# Mutating a minibinder against a bacterial DUF5615 protein

The target is a DUF5615 domain-containing protein from bacteria.

Target sequence: MNLLIDNALSPRVAAGLRAAGHDAVHVLDYGMHAATDEAVFERAALESRVVVSADTDFGTLLALREATAPSVILFRAASLRRADDQVALILRALPSIEADLRRGAIVILERHRLRLRDLPIARQREEDA

Starting binder sequence: QSRAERFFEEVARRFPGIDWLELEYNEEYGVLRLRWRGDEEYDYFFLDDDEEDYERVFAVLRRRQ

The two are predicted to dock like this:
């Protein structure tokens, strides 16, 4: 799985995912640690990478743009503070959702559960679209 | 008796009217996938042989019943 780890998660998460055989890069690897969420989002779409972040702004971007890519994993297991535990949870989830992530999905990943929706996300549309 | 069969028997016993629920259990990963009829969202639960894991699923099923 091709992954882009946002600055909300440690570079050690990207390293752990690489050790497990995934193509995971961290935004620091691109010098984008201070980049806007929009820039990270666009880079991930360009490189066909799944964004992994704790920042709900990525879900908002997907909904506002009615985007079909990039797929996003929102890491919402706040009690798991250690990078090793975060990696283990992500690795636990990936086999069950990998095909959905390749087609376009948003995943909310919690300690004991995940929720998945196919992209695009429906939203309340105003005249400004 | 497999773990999946034991779980499905428990669901049938506790929630006998839940025939619109789609359930898929992946024993290799210990992951229960469920989808409510007409819902666009999938729920996946990580089941690690802990009674609390099953009770989390049952809590969701009770709310959806």
């Amino acid at each position: 799985m091709n992954l882009l780890i946002d600055n909300a998660l440690s570079p050690r998460v990207a390293a752990g995912l690489r050790a497990a055989g995934h193509d995971a890069v961290h935004v620091l690897d691109y010098g984008m640690h201070a980049a806007t969420d929009e820039a990270v989002f666009e880079r991930a779409a360009l490189e066909s990478r799944v964004v992994v972040s704790a920042d709900t702004d990525f879900g908002t971007l997907l909904a506002l743009r009615e985007a079909t890519a990039p797929s996003v994993i929102l890491f919402r297991a706040a009690s798991l503070r250690r990078a090793d535990d975060q990696v283990a949870l992500i690795l636990r989830a990936l086999p069950s959702i990998e095909a959905d992530l390749r087609r376009g999905a948003i995943v909310i990943l919690e300690r004991h559960r995940l929720r998945l929706r196919d992209l695009p996300i429906a939203r309340q549309r105003e005249e400004d679209a | 008796q497999s773990r999946a069969e034991r779980f499905f028997e428990e669901v049938a016993r506790r929630f006998p009217g839940i025939d619109w629920l789609e359930l898929e259990y992946n024993e290799e990963y210990g992951v229960l996938r469920l989808r409510w009829r007409g819902d666009e969202e999938y729920d996946y639960f990580f089941l690690d042989d802990d009674e609390e894991d099953y009770e989390r699923v049952f809590a969701v099923l009770r709310r959806r019943q």

All structures and outcomes here are computed predictions, and none has been tested by experiment.

## The binder's third strand and its surroundings

The first variant carries E40K, in the loop before the binder's third strand, where Glu40 forms a salt bridge with the target's Arg117. The predicted effect on binding is a probable wash. Lys40 only grazes target residues Leu116, Arg117 and Asp118, which suggests that the lost bridge contributes little. The starting design remains the parent, the best design so far, on which each new variant is built.

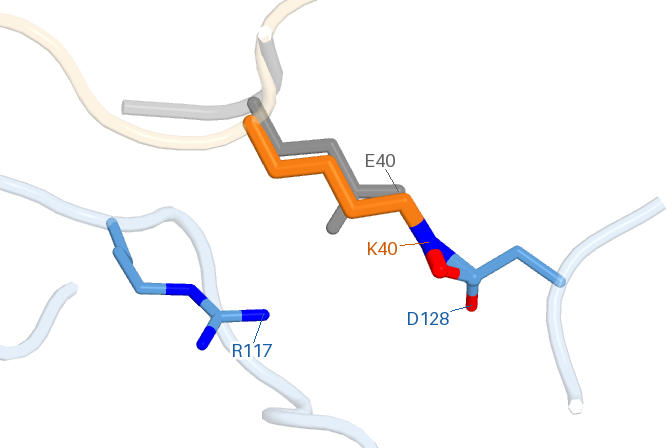
E40K beside the target's Arg117 and Asp128, with the old side chain in gray, the new one in orange and target residues in blue. Only one of the repeated predictions is pictured each time, with dashes for its possible hydrogen bonds; a bond that most other predictions lack is treated as absent in the text.

Y42W changes the third strand, where the binder's Tyr42 rests against the target's Leu116 and shares a backbone hydrogen bond with it. With Y42W, the modelled association seems to improve. Trp42 keeps both interactions, and the binder's Tyr29 and Val31 now reach the target's Ser96. The larger ring may cover the leucine better or settle the binder slightly differently. This variant becomes the parent.

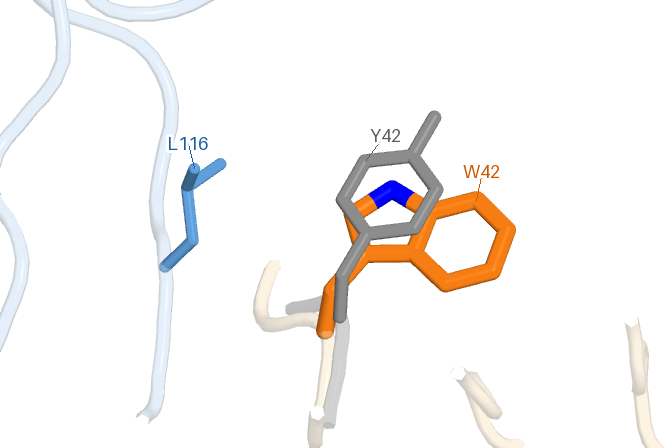
Y42W beside the target's Leu116.

R56Y lies in the binder's second helix, where Arg56 leans on the target's His112 and hydrogen-bonds to it. The mutation likely makes a looser binder than the parent, according to the prediction. Tyr56 makes the same kinds of contact with the target's Arg113 instead, apparently a poor exchange for His112. Arg56 stays.

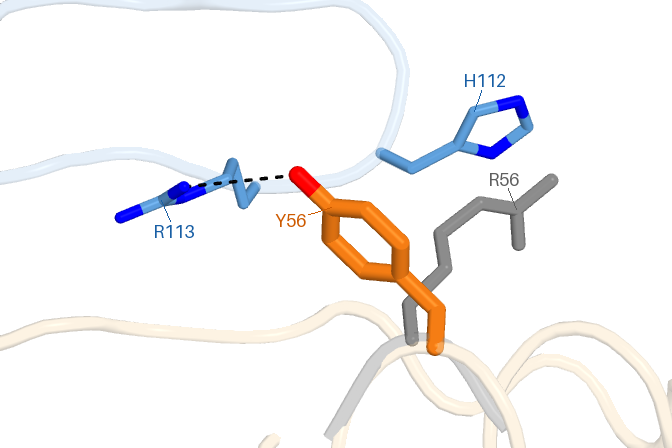
R56Y with the target's His112 and Arg113.

Y44F removes a hydroxyl from the third strand. The binder's Tyr44 lies against target residues Ser96, Ile97, Leu114 and Leu116, and its backbone pairs with Leu114. The computed verdict is an impaired binder. Phe44 keeps all these contacts, so they do not explain the loss. The hydroxyl may suit the polar surroundings near the target's Asp100, although the parent shows no steady bond there. Tyr44 is retained.

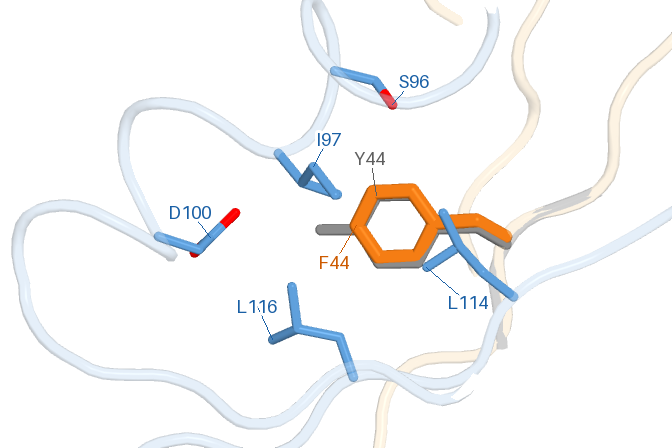
Y44F among the target's Ser96, Ile97, Asp100, Leu114 and Leu116.

## Along the target's helix

The next variant combines Y29I and R56S. Tyr29, on the binder's second strand, touches the target's Pro95 and Ser96 and bonds through its backbone to the target's Arg92, while binder Arg56 holds target His112. Introducing the pair is predicted to lower binding sharply. Ile29 keeps only the backbone bond, Ser56 makes no lasting contact, and the binder's Val31 leaves Ser96. Both shorter side chains give up contact, so either could be responsible, and neither is kept.

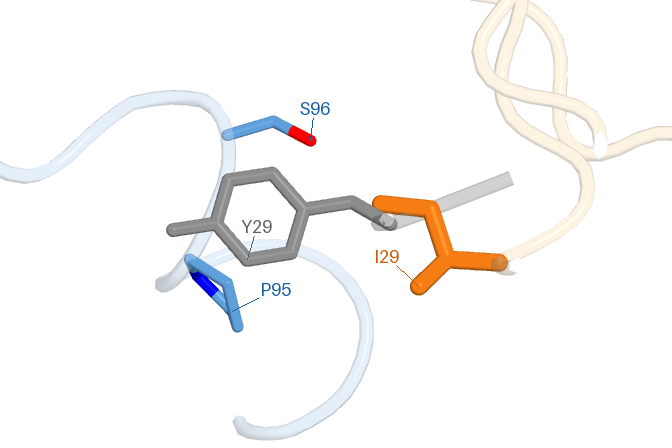
Y29I beside the target's Pro95 and Ser96.

E24M and N26Y alter the binder's first strand, where neither Glu24 nor Asn26 consistently touches the target. In the model, this variant engages the target more strongly than the parent does. Tyr26 lies over the target's Pro95 and Ser96, and Met24 just brushes Ser96. The binder's Tyr29 shifts off that patch to lie against the target's Arg92, now bonding to that residue's backbone in place of their earlier hydrogen bond. Aromatic rings stack well on proline, making Tyr26 a plausible contributor, but the mutations are not tested separately. Both join Y42W in the parent.

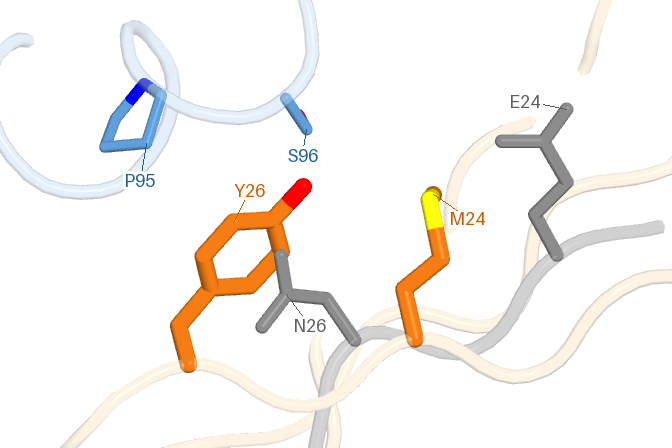
N26Y and E24M near the target's Pro95 and Ser96, with the old binder laid onto the new pose.

## The strand pairing and its flanking loops

E41D shortens an acidic loop residue of the binder. Glu41 lies against the target's Arg115 and Arg117 and forms a salt bridge with Arg115. For predicted binding, E41D is probably a draw. Asp41 gives up those contacts and bridges to Arg117, so an acid may be able to serve either arginine about equally well. The parent keeps Glu41.

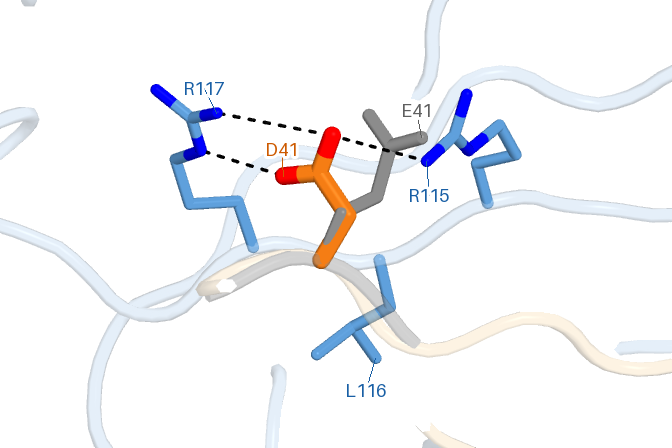
E41D with the target's Arg115, Leu116 and Arg117.

W42Y and F46I both fall on the binder's third strand. Trp42 covers the target's Leu116, while Phe46 nestles among target residues Arg92, Ala93, Leu109, His112, Arg113 and Leu114 and pairs its backbone with His112. With these mutations, the modelled association seems to deteriorate severely. Tyr42 still holds Leu116, but Ile46 reaches only Arg92 and His112, with its backbone bond intact. Nearby, binder Tyr29 returns to its earlier arrangement, replacing Tyr26 on the target's Pro95, and the backbone of binder Leu47 bonds to Arg92. Undoing Y42W presumably costs something, and isoleucine probably underfills the pocket that the ring occupies. The parent is unchanged.

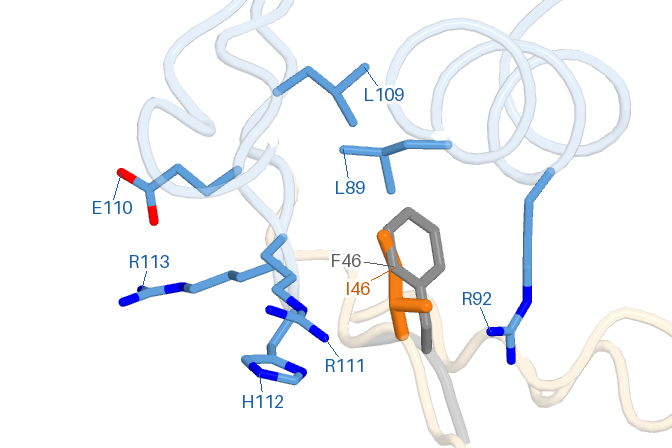
F46I among the target's Leu89, Arg92, Leu109, Glu110, Arg111, His112 and Arg113.

E41Y and F46E replace the binder's acid beside target Arg115 and its ring in the pocket between the target's helix and strand. Together they are expected to make a far looser binder than the parent. The variant cannot be placed reliably on the target, so there are no new contacts to read. Losing a salt bridge and putting a charge among leucines could both be costly. Neither mutation goes forward.

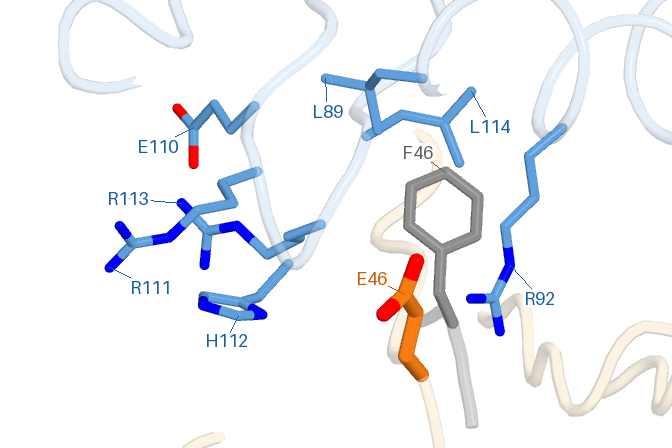
F46E with the target's Leu89, Arg92 and Glu110 through Leu114.

L47M and D48N sit where the binder's third strand runs into a loop. Leu47 skims the target's Arg92, and Asp48 forms a salt bridge with it. The computed verdict is a greatly impaired binder. Met47 also only skims Arg92, while Asn48 hydrogen-bonds to it. Binder Val31 gains contact with target Ser96, and binder Phe46 with target Arg111. These modest changes do not readily explain so large a loss, which cannot be assigned to either mutation alone. Both are dropped.

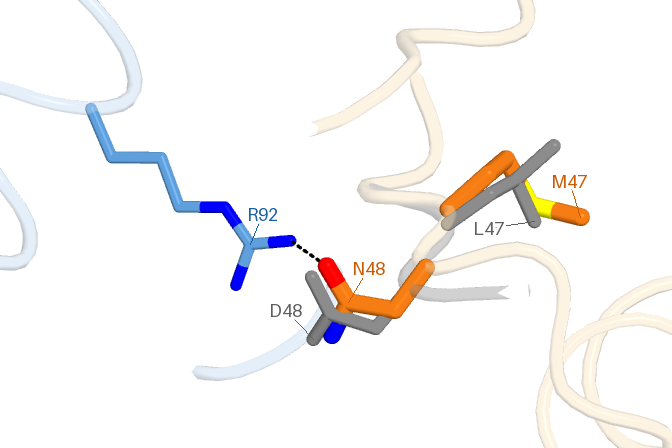
D48N and L47M beside the target's Arg92.

E41K reverses the charge of the binder's Glu41, which lies along the target's Arg115 and Arg117. Introducing it is predicted to lower binding steeply. Lys41 still touches Arg117 but loses Arg115 and the salt bridge. Since aspartate is tolerated here, the likely cause is a positive charge replacing a negative one beside the arginines. Glu41 stays.

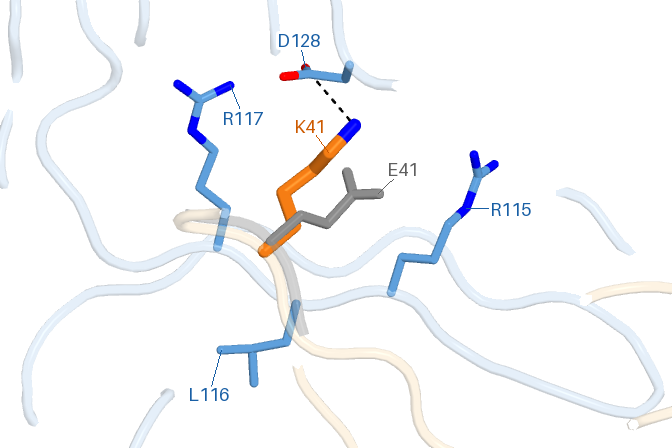
E41K with the target's Arg115, Leu116, Arg117 and Asp128.

F45Y and F46N change neighboring rings on the binder's third strand, where Phe45 lies along the target's Arg113 and Phe46 fills the pocket. As modelled, this variant engages the target far less strongly than the parent does. Tyr45 adds a hydrogen bond to Arg113, but the binder's Asp43 loses its salt bridge to that arginine. Asn46 keeps its backbone bond to target His112 and otherwise touches only Arg92. A small polar amide is probably a poor filler for this pocket, though Y45 may share the blame. The pair is set aside.

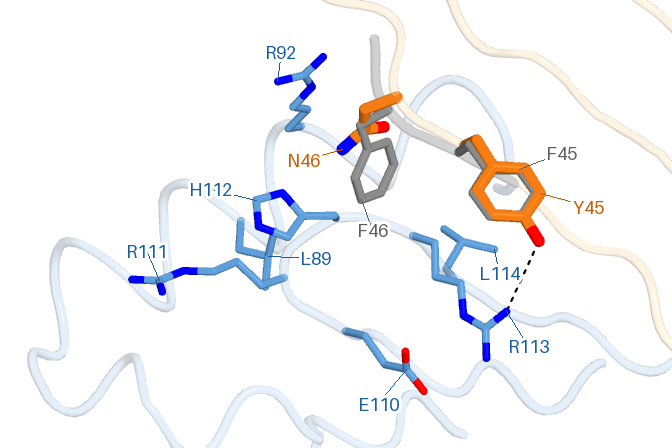
F46N and F45Y with the target's Leu89, Arg92 and Glu110 through Leu114.

Another variant pairs F46N with L47A, replacing the binder's pocket ring and the leucine that lightly touches the target's Arg92. The prediction is a probable impairment, and a large one. No dependable bound arrangement emerges. F46N is common to this variant and the previous one, which points toward the missing ring, although alanine could also destabilize the strand. The parent stands.

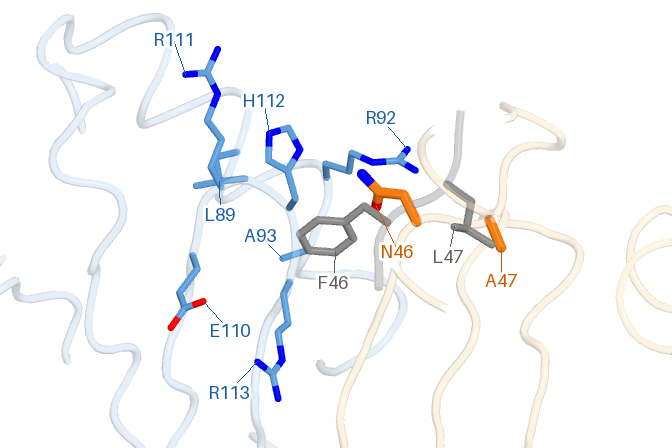
F46N and L47A with the target's Leu89, Arg92, Ala93 and Glu110 through Arg113.

D43E and R56E affect the binder's third strand and second helix. Asp43 forms a salt bridge with the target's Arg113, and Arg56 rests on the target's His112. With both mutations, the computed association seems to weaken greatly. Glu43 makes only glancing contact with target Arg113 and Leu114, and Glu56 has no steady partner, although binder Tyr44 gains a hydrogen bond to target Asp100. The longer acid may fit the bridge poorly, and position 56 again loses His112, but the two effects cannot be separated. Neither mutation is adopted.

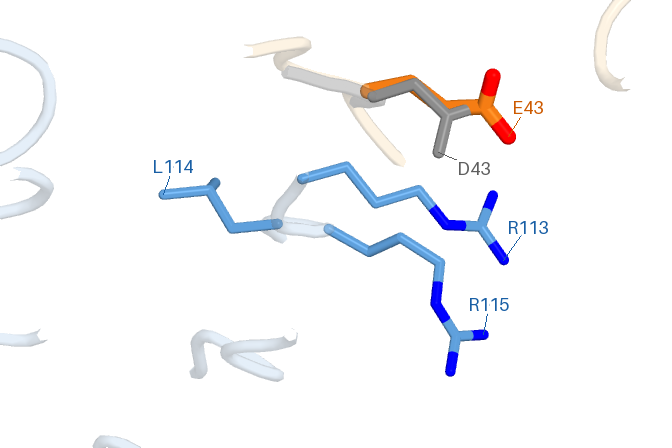
D43E beside the target's Arg113, Leu114 and Arg115.

E41L comes with Y54F. The binder's Glu41 contacts the target's Arg115 and Arg117, whereas Tyr54, in the binder's second helix, has no regular contact with the target. The pair is predicted to make a much looser binder than the parent. Its position on the target is too uncertain to interpret. Losing the acid would fit the other results at position 41, but an effect of Y54F on the binder's own fold remains possible. Both are left behind.

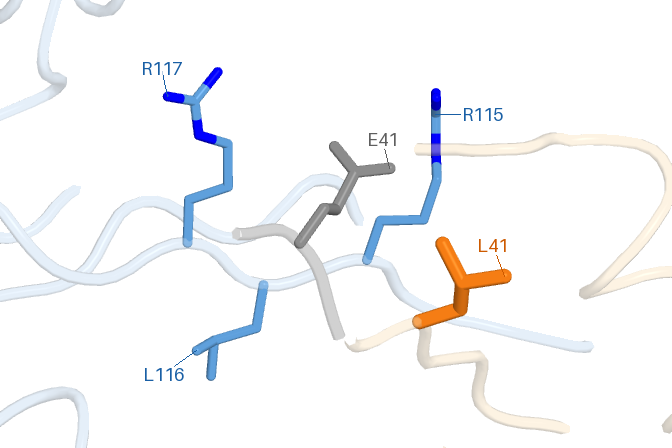
E41L near the target's Arg115, Leu116 and Arg117, with the variant laid onto the earlier design's pose.

F46Y adds a hydroxyl to the binder ring that sits among target residues Arg92, Ala93, Leu109, His112, Arg113 and Leu114. The computed verdict is a severely impaired binder. Tyr46 keeps the backbone bond and its contacts with Arg92, His112 and Arg113, but loses the nonpolar Ala93, Leu109 and Leu114. This mutation isolates position 46, and suggests that the pocket has no room or no polar partner for a hydroxyl. Phe46 stays.

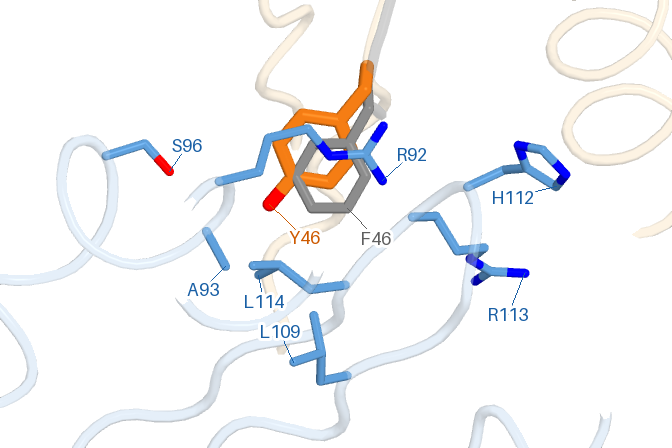
F46Y among the target's Arg92, Ala93, Ser96, Leu109, His112, Arg113 and Leu114.

D48T replaces the binder's loop aspartate, which forms a salt bridge with the target's Arg92. Introducing it is predicted to raise binding. Thr48 hardly reaches Arg92, so the contacts do not explain the gain. Threonine may favor a more suitable backbone shape at the end of the strand. The result also suggests that losing this bridge does not by itself account for the outcome of L47M with D48N. D48T is carried forward.

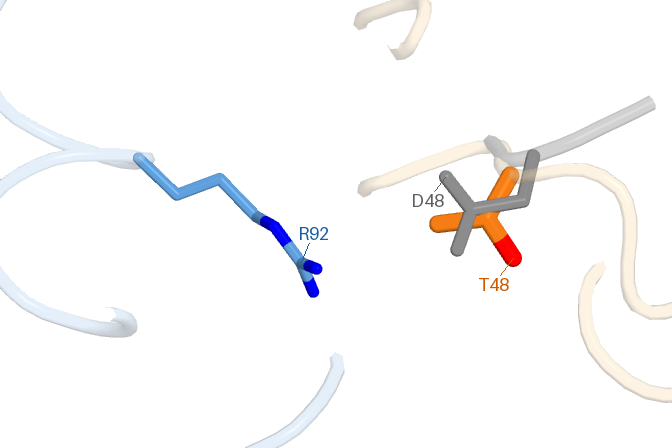
D48T beside the target's Arg92.

## The whole interface

The best design carries E24M, N26Y, Y42W and D48T. It is predicted to bind far better than the starting design, and its interface is modelled with confidence.

Final binder sequence: QSRAERFFEEVARRFPGIDWLELMYYEEYGVLRLRWRGDEEWDYFFLTDDEEDYERVFAVLRRRQ

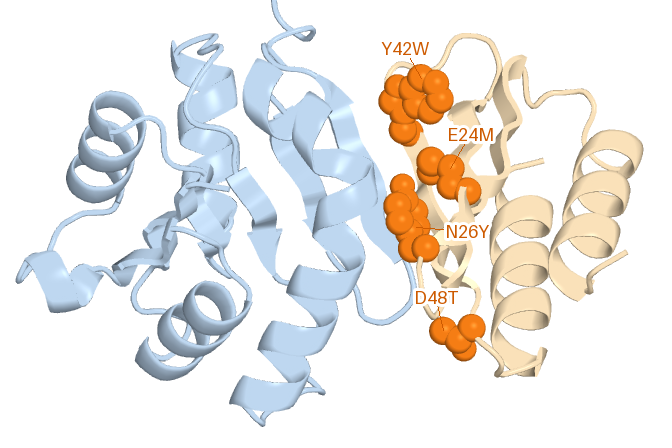
The final complex, with the target in pale blue, the binder in pale orange and the side chains that differ from the start as orange spheres.

The predictions favor a binder strand whose positions 42, 44 and 46 pair through the backbone with the target's Leu116, Leu114 and His112. Each prefers a particular ring among those tried: tryptophan at 42, tyrosine at 44 and phenylalanine at 46. Even exchanging tyrosine and phenylalanine lowers predicted binding at 44, and greatly so at 46, where every variant with an aliphatic, polar or charged replacement also fares badly, albeit alongside other mutations.

Against the target's helix, the favored arrangement has binder Tyr26, introduced together with Met24, over Pro95 and Ser96, and binder Tyr29 against Arg92. Along the target's arginine-rich strand, the predictions favor an acid at binder position 41 and strongly disfavor lysine there. They also support keeping binder Arg56 against target His112 and, less directly, binder Asp43 and Phe45 beside target Arg113.

Salt bridges are best judged individually, since the one at binder position 40 appears dispensable and position 48 does better with threonine. The changes the predictions most clearly discourage are disturbing Phe46 and reversing the charge at position 41.